Engineer: This site on Protochlamydia 8-oxo-dGTP diphosphatase mixes aromatic and aliphatic side chains with charged groups and loop backbone. How can a 63-residue minibinder cover the greasy parts while satisfying the polar ones?

The target is: MRKMSEFFKNRPNDFFSNLRVVICFIEYKDTILFLQRSKSLIAPLKWAIPGGKVEKEESNFAALKREIFEELALKIDNREKINLINNVFVRHAFADYELILYRWITYEKPAITLNSNEHVNFIWSPFLKILNLDLIEGQLEAFKLVYENDYSFIRDYGRQ

The starting binder, our first reference, is: SRRERIRELIEELFSQVEQFLYLMQLVEGDENLEGAAERMRRRFRAYLEEVLEELAEALEEED

The predicted pose of the binder on its target:
Amino acid sequence: MRKMSEFFKNRPNDFFSNLRVVICFIEYKDTILFLQRSKSLIAPLKWAIPGGKVEKEESNFAALKREIFEELALKIDNREKINLINNVFVRHAFADYELILYRWITYEKPAITLNSNEHVNFIWSPFLKILNLDLIEGQLEAFKLVYENDYSFIRDYGRQ
Amino acid sequence: SRRERIRELIEELFSQVEQFLYLMQLVEGDENLEGAAERMRRRFRAYLEEVLEELAEALEEED
């Protein structure tokens, strides 16, 4: 099987792209919020982490706030609760883009109001069941990067 | 096996067409990303040519 993508923590010398995408792992009691894409969209019914494209003259964090509000009707008022975990450079066979990975640990379960034009469902998935979701390509790798230091506590101890 | 390799290439192709369309929607129509869109189209064509060559080679292999 051909390797389809590589993730770099440092920009490769021949990396020529100004496409930036922000995503945010919104966490509540060891579950993570995933959104199910509308049937009418490309990659229909696949699951994705909330986020989207950074627009012209928009900072990464401004893009994150805008996307989270547009998709979930959630306002991010306090930057202290949201951690920038990684800024990675993704080289896919036919695309280079920058992926900015945020983690937002919530202490009260957020009230989710979906933008039904884009997403038809959501789920708070336990860490161990994330592999059961039909995810947009690359997002499992992004999950592993964000949670690599928590990795040993998420793995099934019975199989080691 | 030859049959398994052909099936794997076809399944990969379908998956990557979907991924191409998904990524292209992020850049298409945005004048700030016109260069990225053109590079993606060119590289996707090169990817398709590579997969088609691999399929042709697999079809020419003896069983």

Analyst: It offers two helices and a connecting loop. The structures and outcomes are all computed, so each verdict is a prediction rather than a measurement.

Engineer: True or false: changing binder Leu21 to Arg and Ala36 to Asp would favor binding.

Analyst: True, as predicted. Arg21, in the first helix, keeps leucine's contact with target Ile42. In the second helix, Ala36 only grazes target Asn18, whereas Asp hydrogen-bonds to that residue's backbone and to Ser17. These bonds plausibly help, though the changes come together. Both carry forward as the reference.

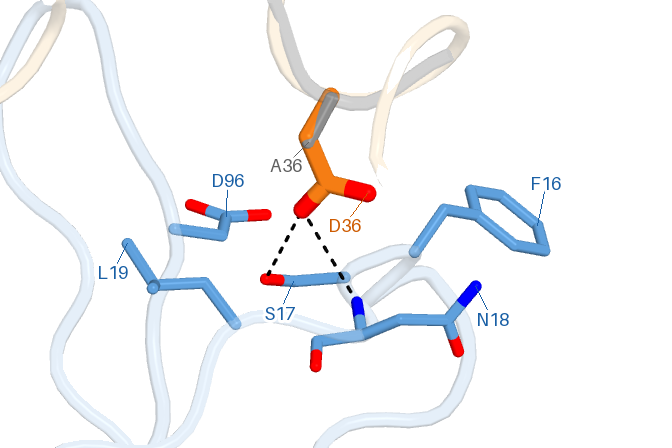
Ala36 to Asp near target Ser17 and Asn18, with the old side chain gray, the new one orange and target residues blue. These views use one predicted model apiece and draw its polar contacts as dashes; the text counts only contacts that most of the models share.

Engineer: Should Leu26 to Phe with Asn32 to Asp be avoided?

Analyst: Not necessarily; the prediction is neutral. Phe26, in the first helix, retains contact with target Leu19 and leans against Lys53. Loop residue Asp32 adds a salt bridge to target Lys56, already touched by the asparagine. The additions bring no evident gain, and the reference stays.

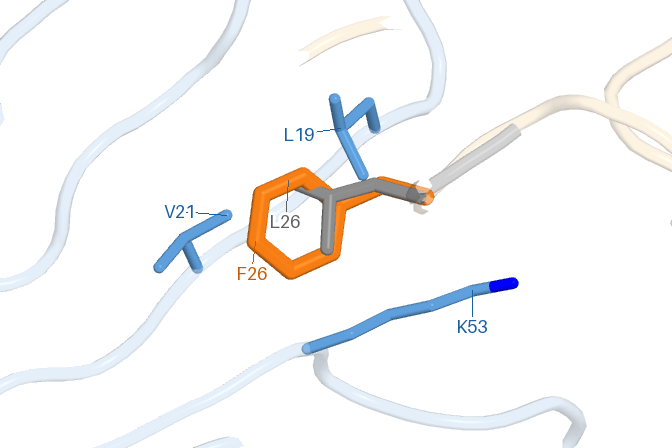
Leu26 to Phe beside target Leu19, Val21 and Lys53.

Engineer: Would Leu26 to Glu with Tyr47 to Ile leave the binder binding any differently?

Analyst: Yes, far more weakly in the prediction. Glu26 gives up target Leu19, a poor partner for a carboxylate. In the second helix, Ile47 keeps target Phe94 but trades Met4 for Ala93. Binder Gln16 also loses its hydrogen bonds.

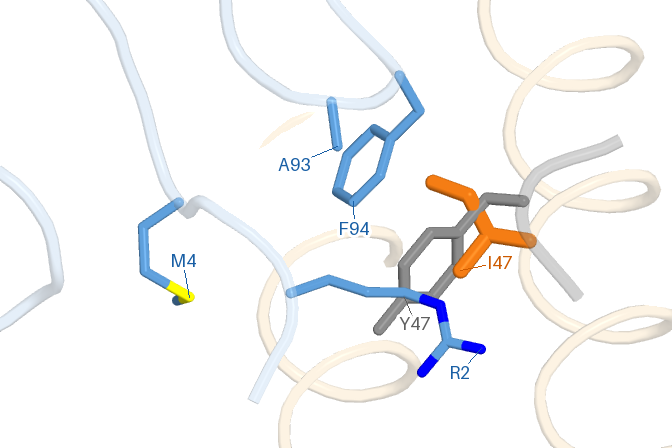
Tyr47 to Ile near target Met4, Ala93 and Phe94.

Engineer: Does Arg21 to Tyr with Leu26 to Gly render the binder less effective?

Analyst: Yes, it is predicted to be much less effective. Neither new residue holds a steady contact, so target Ile42 and Leu19 each lose a partner, and binder Asp30 loses its salt bridge to target Lys53. Glycine may also loosen the helix.

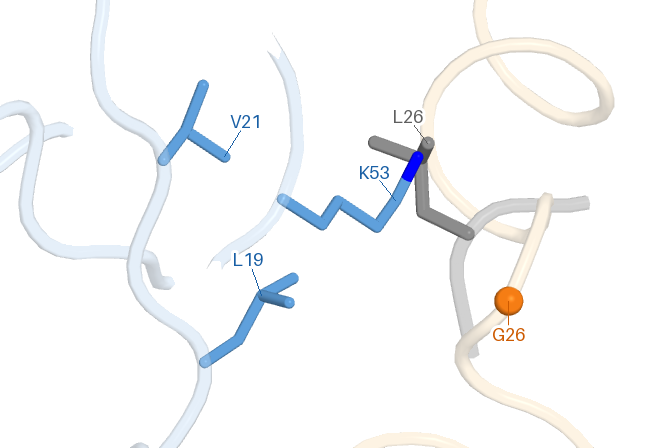
Leu26 to Gly beside target Leu19, Val21 and Lys53.

Engineer: Is the variant with Leu33 to Ile and Tyr47 to Arg predicted to strengthen or weaken binding?

Analyst: To weaken it greatly. In the loop, Leu33 touches target Asn18, Leu19 and Lys53; isoleucine, branching nearer the backbone, reaches only Leu19. Arg47 abandons target Met4 and Phe94 for Ala93, suggesting that a charged chain substitutes poorly for the ring.

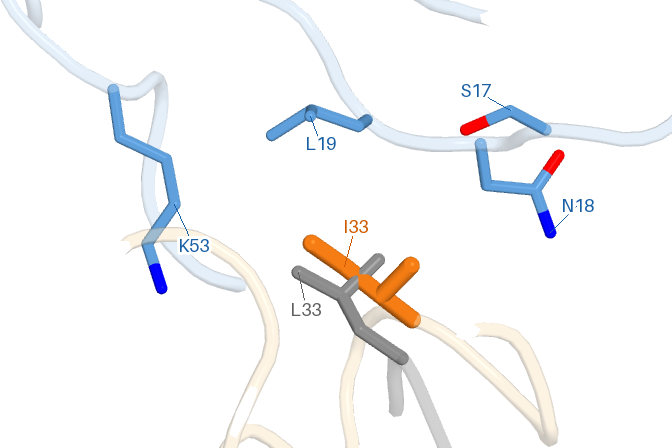
Leu33 to Ile near target Asn18, Leu19 and Lys53.

Engineer: True or false: Asp36 to Gln with Phe44 to Lys would favor binding.

Analyst: False; it would sharply disfavor predicted binding. Gln36 still bonds to target Ser17, but its backbone partner switches from Asn18 to Asp96. Lys44, in the second helix, still meets target Phe94, though an aromatic pairing is gone. Either could be costly.

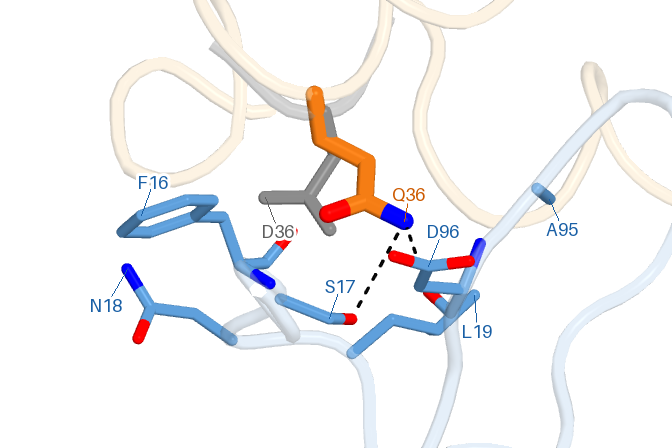
Asp36 to Gln among target Ser17, Asn18 and Asp96.

Engineer: Should Gln16 to Val with Val27 to Phe be avoided?

Analyst: Yes, predicted binding drops steeply. Both sit in the first helix. Valine retains contact with target Met4 and Phe94 but cannot make glutamine's hydrogen bonds to His92 and Glu137. Phe27 reaches target Ala95 as well as Leu19, which evidently does not rescue the variant.

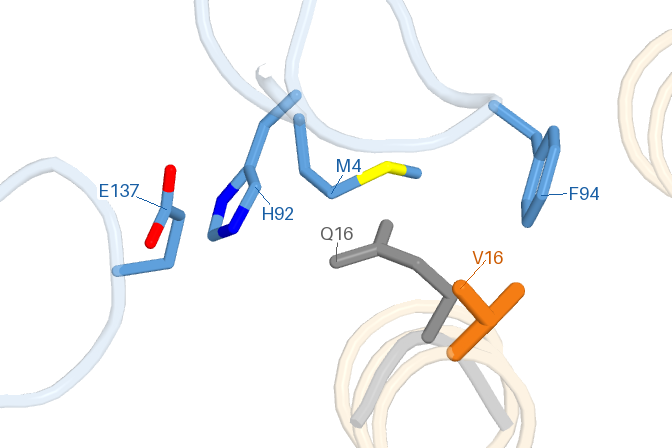
Gln16 to Val among target Met4, His92, Phe94 and Glu137.

Engineer: Would Glu18 to Ile with Asp36 to Leu make any difference?

Analyst: Yes, modelled binding is much weaker. Ile18, in the first helix, stays against target Ala43 but forfeits a salt bridge to Lys46. Leu36 touches target Leu19 instead of bonding to Ser17 and Asn18. Hydrocarbon seems a poor replacement for these polar links.

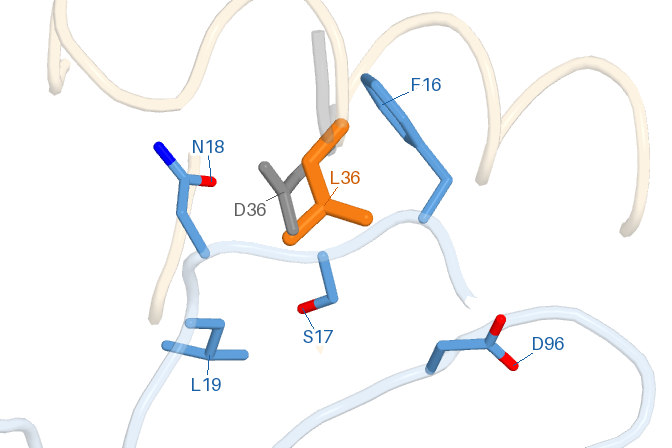
Asp36 to Leu near target Ser17, Asn18 and Leu19.

Engineer: Does Arg21 to Glu with Met40 to Ile make the binder less effective?

Analyst: Yes, far less, by prediction. Glu21 leaves target Ile42 and merely brushes Arg37, Lys39 and Ser40. Ile40, in the second helix, meets target Phe94 and Ala95 just as methionine does, so its contacts reveal no penalty. Nearby, binder Arg43 loses its bond to the backbone of target His92.

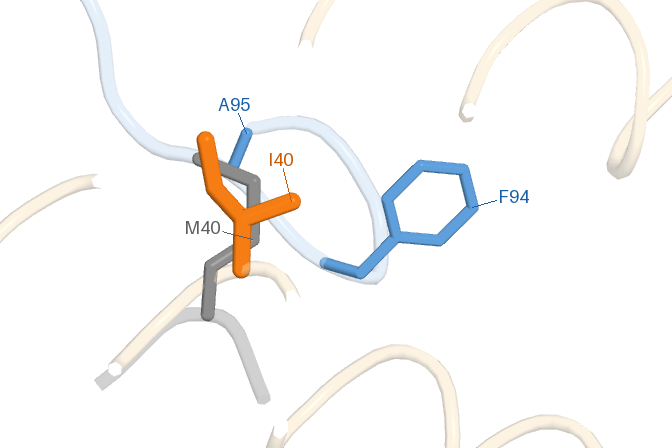
Met40 to Ile beside target Phe94 and Ala95.

Engineer: Is Glu12 to Met with Glu54 to Arg predicted to strengthen or weaken binding?

Analyst: To weaken it. These glutamates, one on each helix, both form salt bridges with target Arg2. Met12 touches target Met1 instead, and Arg54 finds no lasting partner. Removing the complementary charge is a likely cause.

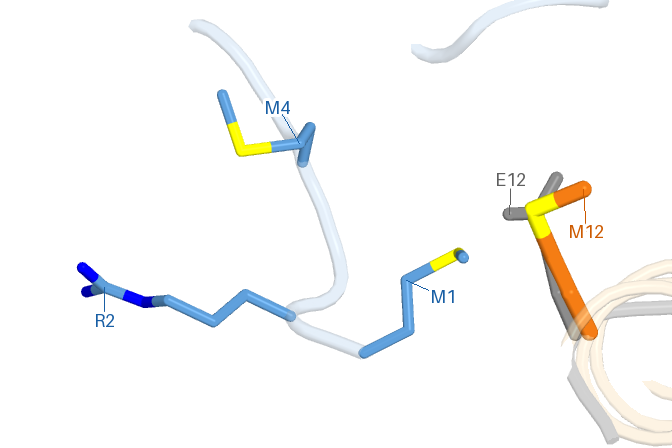
Glu12 to Met near target Met1, Arg2 and Met4.

Engineer: True or false: Met40 to Ile with Tyr47 to Phe would favor binding.

Analyst: False; the predicted loss is large. Ile40 again preserves its neighbors, while Phe47 keeps target Phe94 and swaps Met4 for Arg2. Binder Gln16 loses its bond to target His92, and binder Glu18 its contacts. Both variants containing Ile40 fare badly, but neither isolates it.

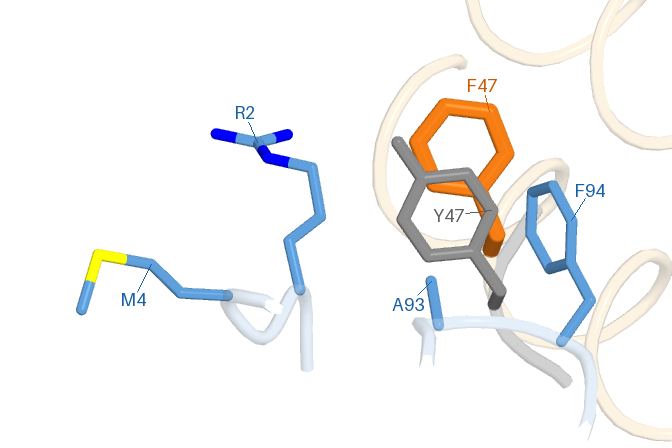
Tyr47 to Phe near target Arg2, Met4 and Phe94.

Engineer: Should Asn32 to Trp with Arg43 to Ile be avoided?

Analyst: Yes, predicted binding drops. Trp32 spreads from target Lys56 onto Asn18 and Glu55. In the second helix, however, Ile43 keeps only target Phe94, losing arginine's salt bridge to Asp96, backbone bond to His92 and contact with Ala95. Those seem worth arginine's proximity to positively charged target Arg91.

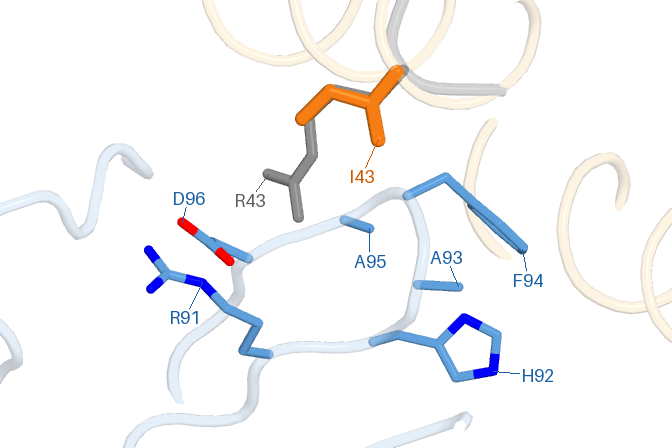
Arg43 to Ile among target Arg91, His92, Phe94 and Asp96.

Engineer: Would Phe20 to Ile with Arg21 to Glu alter binding?

Analyst: Yes, it is expected to be far weaker. Ile20, in the first helix, still touches target Phe94, but without a ring. Glu21 hydrogen-bonds to target Ser40 and again leaves Ile42, as does binder Gln25. Each variant in which position 21 leaves Ile42 has fared badly.

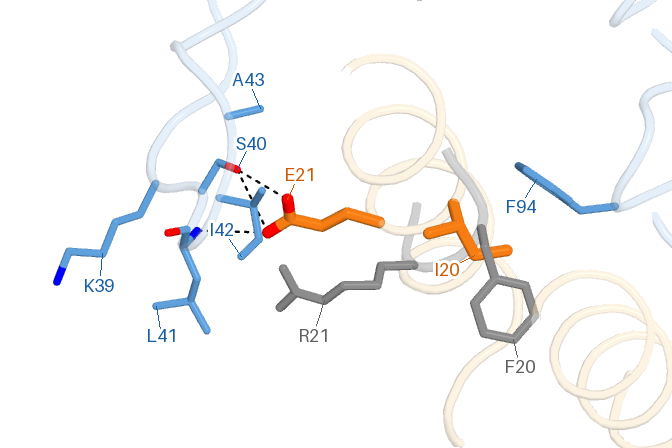
Arg21 to Glu and Phe20 to Ile near target Ser40, Ile42 and Phe94.

Engineer: Does Gln16 to Ile with Glu18 to Tyr render the binder less effective?

Analyst: Yes, much less in the prediction. Ile16 retains only target Met4, losing Phe94 and the bonds to His92 and Glu137. Tyr18 lies against target Lys46 but cannot pair with its charge. As with valine, position 16 probably misses its amide.

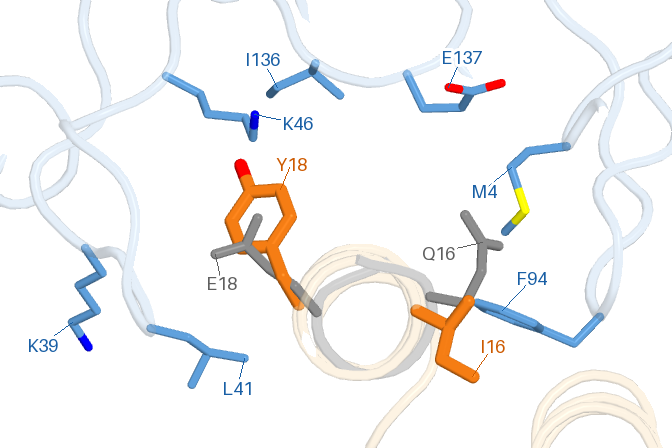
Gln16 to Ile and Glu18 to Tyr near target Met4, Lys46, Phe94 and Glu137.

Engineer: Is Gln19 to Asn with Asp30 to Ser predicted to strengthen or weaken binding?

Analyst: To weaken it. Gln19, in the first helix, rests against target His92, Phe94 and Glu137, and asparagine adds hydrogen bonds to His92 and Glu137. In the loop, Ser30 escapes the like charge of target Glu55 but reduces the Lys53 salt bridge to a hydrogen bond. Extra hydrogen bonds need not pay, perhaps because they compete with water.

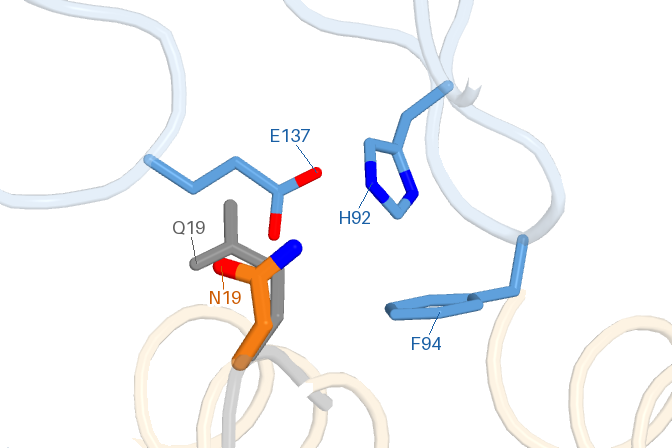
Gln19 to Asn beside target His92, Phe94 and Glu137.

Engineer: True or false: Leu9 to Ile with Glu54 to Tyr would favor binding.

Analyst: False; it would disfavor predicted binding. Leu9, early in the first helix, only skims target Arg2. Both new residues settle against target Met1, but position 54 loses its Arg2 salt bridge, and binder Tyr47 leaves target Met4 and Phe94. The new contacts apparently do not compensate.

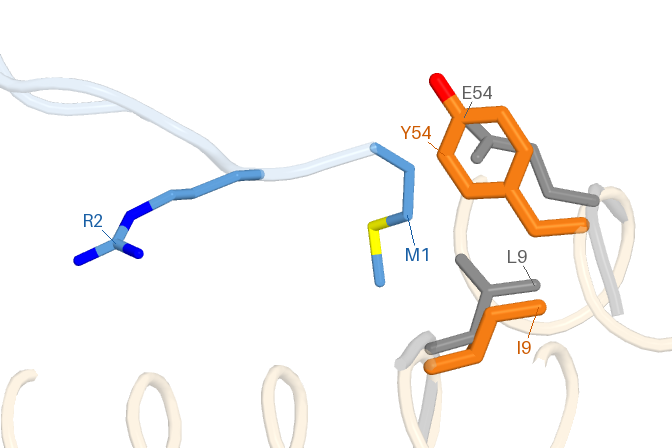
Glu54 to Tyr and Leu9 to Ile near target Met1 and Arg2.

Engineer: Should Gln19 to Phe with Leu26 to Met be avoided?

Analyst: No, it boosts predicted binding. Phe19 keeps target His92, Phe94 and Glu137 and adds Tyr97, placing a ring among rings. Flexible Met26 keeps target Leu19 and the backbone bond to Lys53 while reaching Val21. Fuller nonpolar packing is a plausible reason, though the credit cannot be divided. Both changes enter the reference.

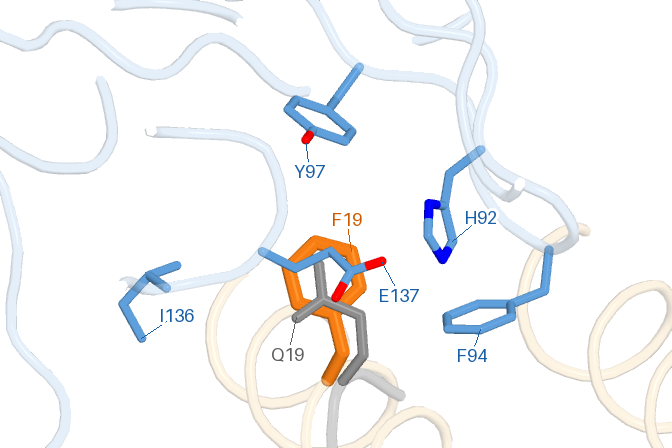
Gln19 to Phe among target His92, Phe94, Tyr97 and Glu137.

Engineer: Would Glu18 to Asp with Val27 to Trp bind any differently from that reference?

Analyst: Yes, far more weakly, as modelled. The shorter Asp18 loses target Ala43 and scarcely reaches Ile42. Trp27 gains no partner beyond valine's target Leu19, and binder Leu23 loses target Tyr97. The bulky ring may disturb the fit.

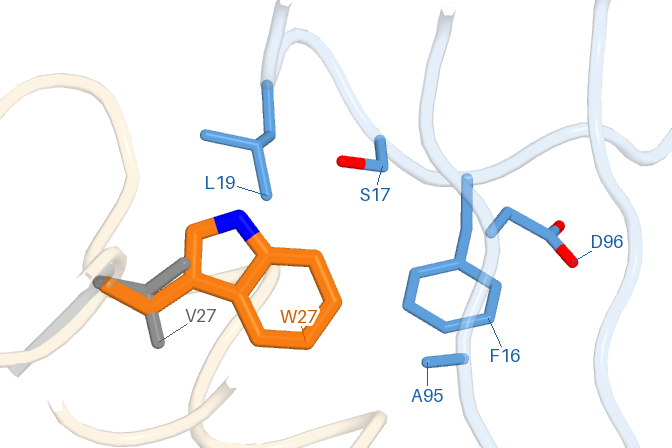
Val27 to Trp near target Leu19 and Ala95.

Engineer: Does Ser15 to Arg with Tyr47 to Phe make the binder less effective?

Analyst: No; it is predicted to be about equally effective. Ser15, in the first helix, just grazes target Glu137, and arginine makes no stable contact. Phe47 keeps target Met4 and Phe94 and adds Ala93, while binder Glu12 loses its salt bridge to target Arg2. The tyrosine hydroxyl seems dispensable here, which casts more suspicion on Ile40 in the earlier pairing. The reference stays.

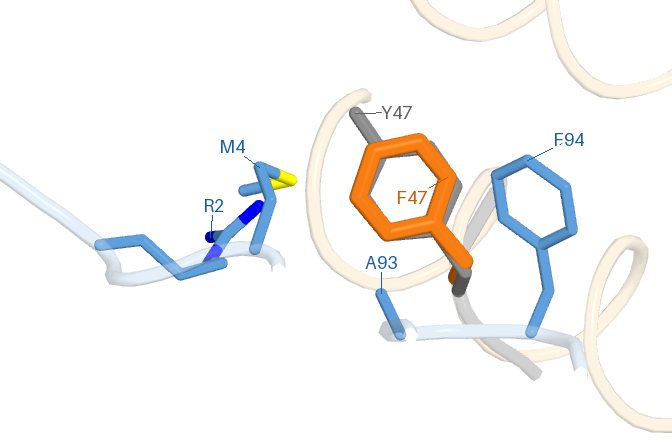
Tyr47 to Phe beside target Met4, Ala93 and Phe94.

Engineer: Which design comes out best overall?

Analyst: The one combining Leu21 to Arg, Ala36 to Asp, Gln19 to Phe and Leu26 to Met. Its predicted binding is far better than the start's, with a confidently modelled interface.

Its sequence is: SRRERIRELIEELFSQVEFFRYLMQMVEGDENLEGDAERMRRRFRAYLEEVLEELAEALEEED

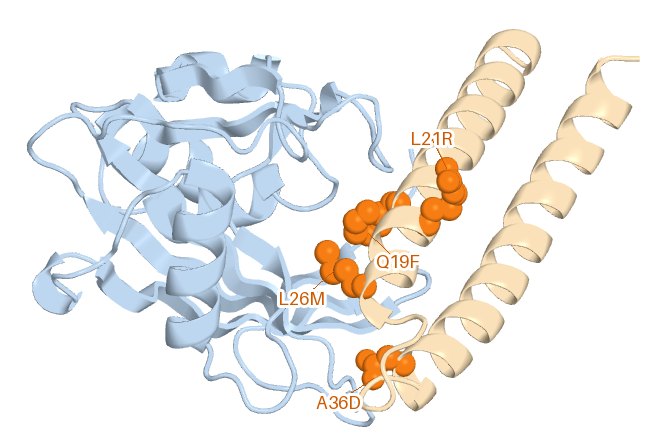
The final complex, with the target pale blue, the binder pale orange and side chains that differ from the start as orange spheres.

Engineer: So what does this target want from a binder?

Analyst: With the caution that every change comes paired, the predictions favor aromatic binder residues at 19, 20, 44 and 47 around target Phe94, and Met40 beside Ala95. Around target Leu19, they favor a substantial nonpolar residue at 26, a compact valine at 27 and leucine at 33. Position 21 should reach target Ile42, as arginine and leucine do, and Glu18 should keep its reach to Ala43.

They also favor specific polar partners: Gln16 for target His92 and Glu137, Asp36 for Ser17 and the adjoining backbone, Arg43 for Asp96, Asp30 for Lys53, and Glu12 and Glu54 for Arg2. They disfavor replacing those partners with hydrocarbon, putting glutamate at 21 or 26, stripping 26 to glycine, crowding 27 with a ring, or removing the ring at 47.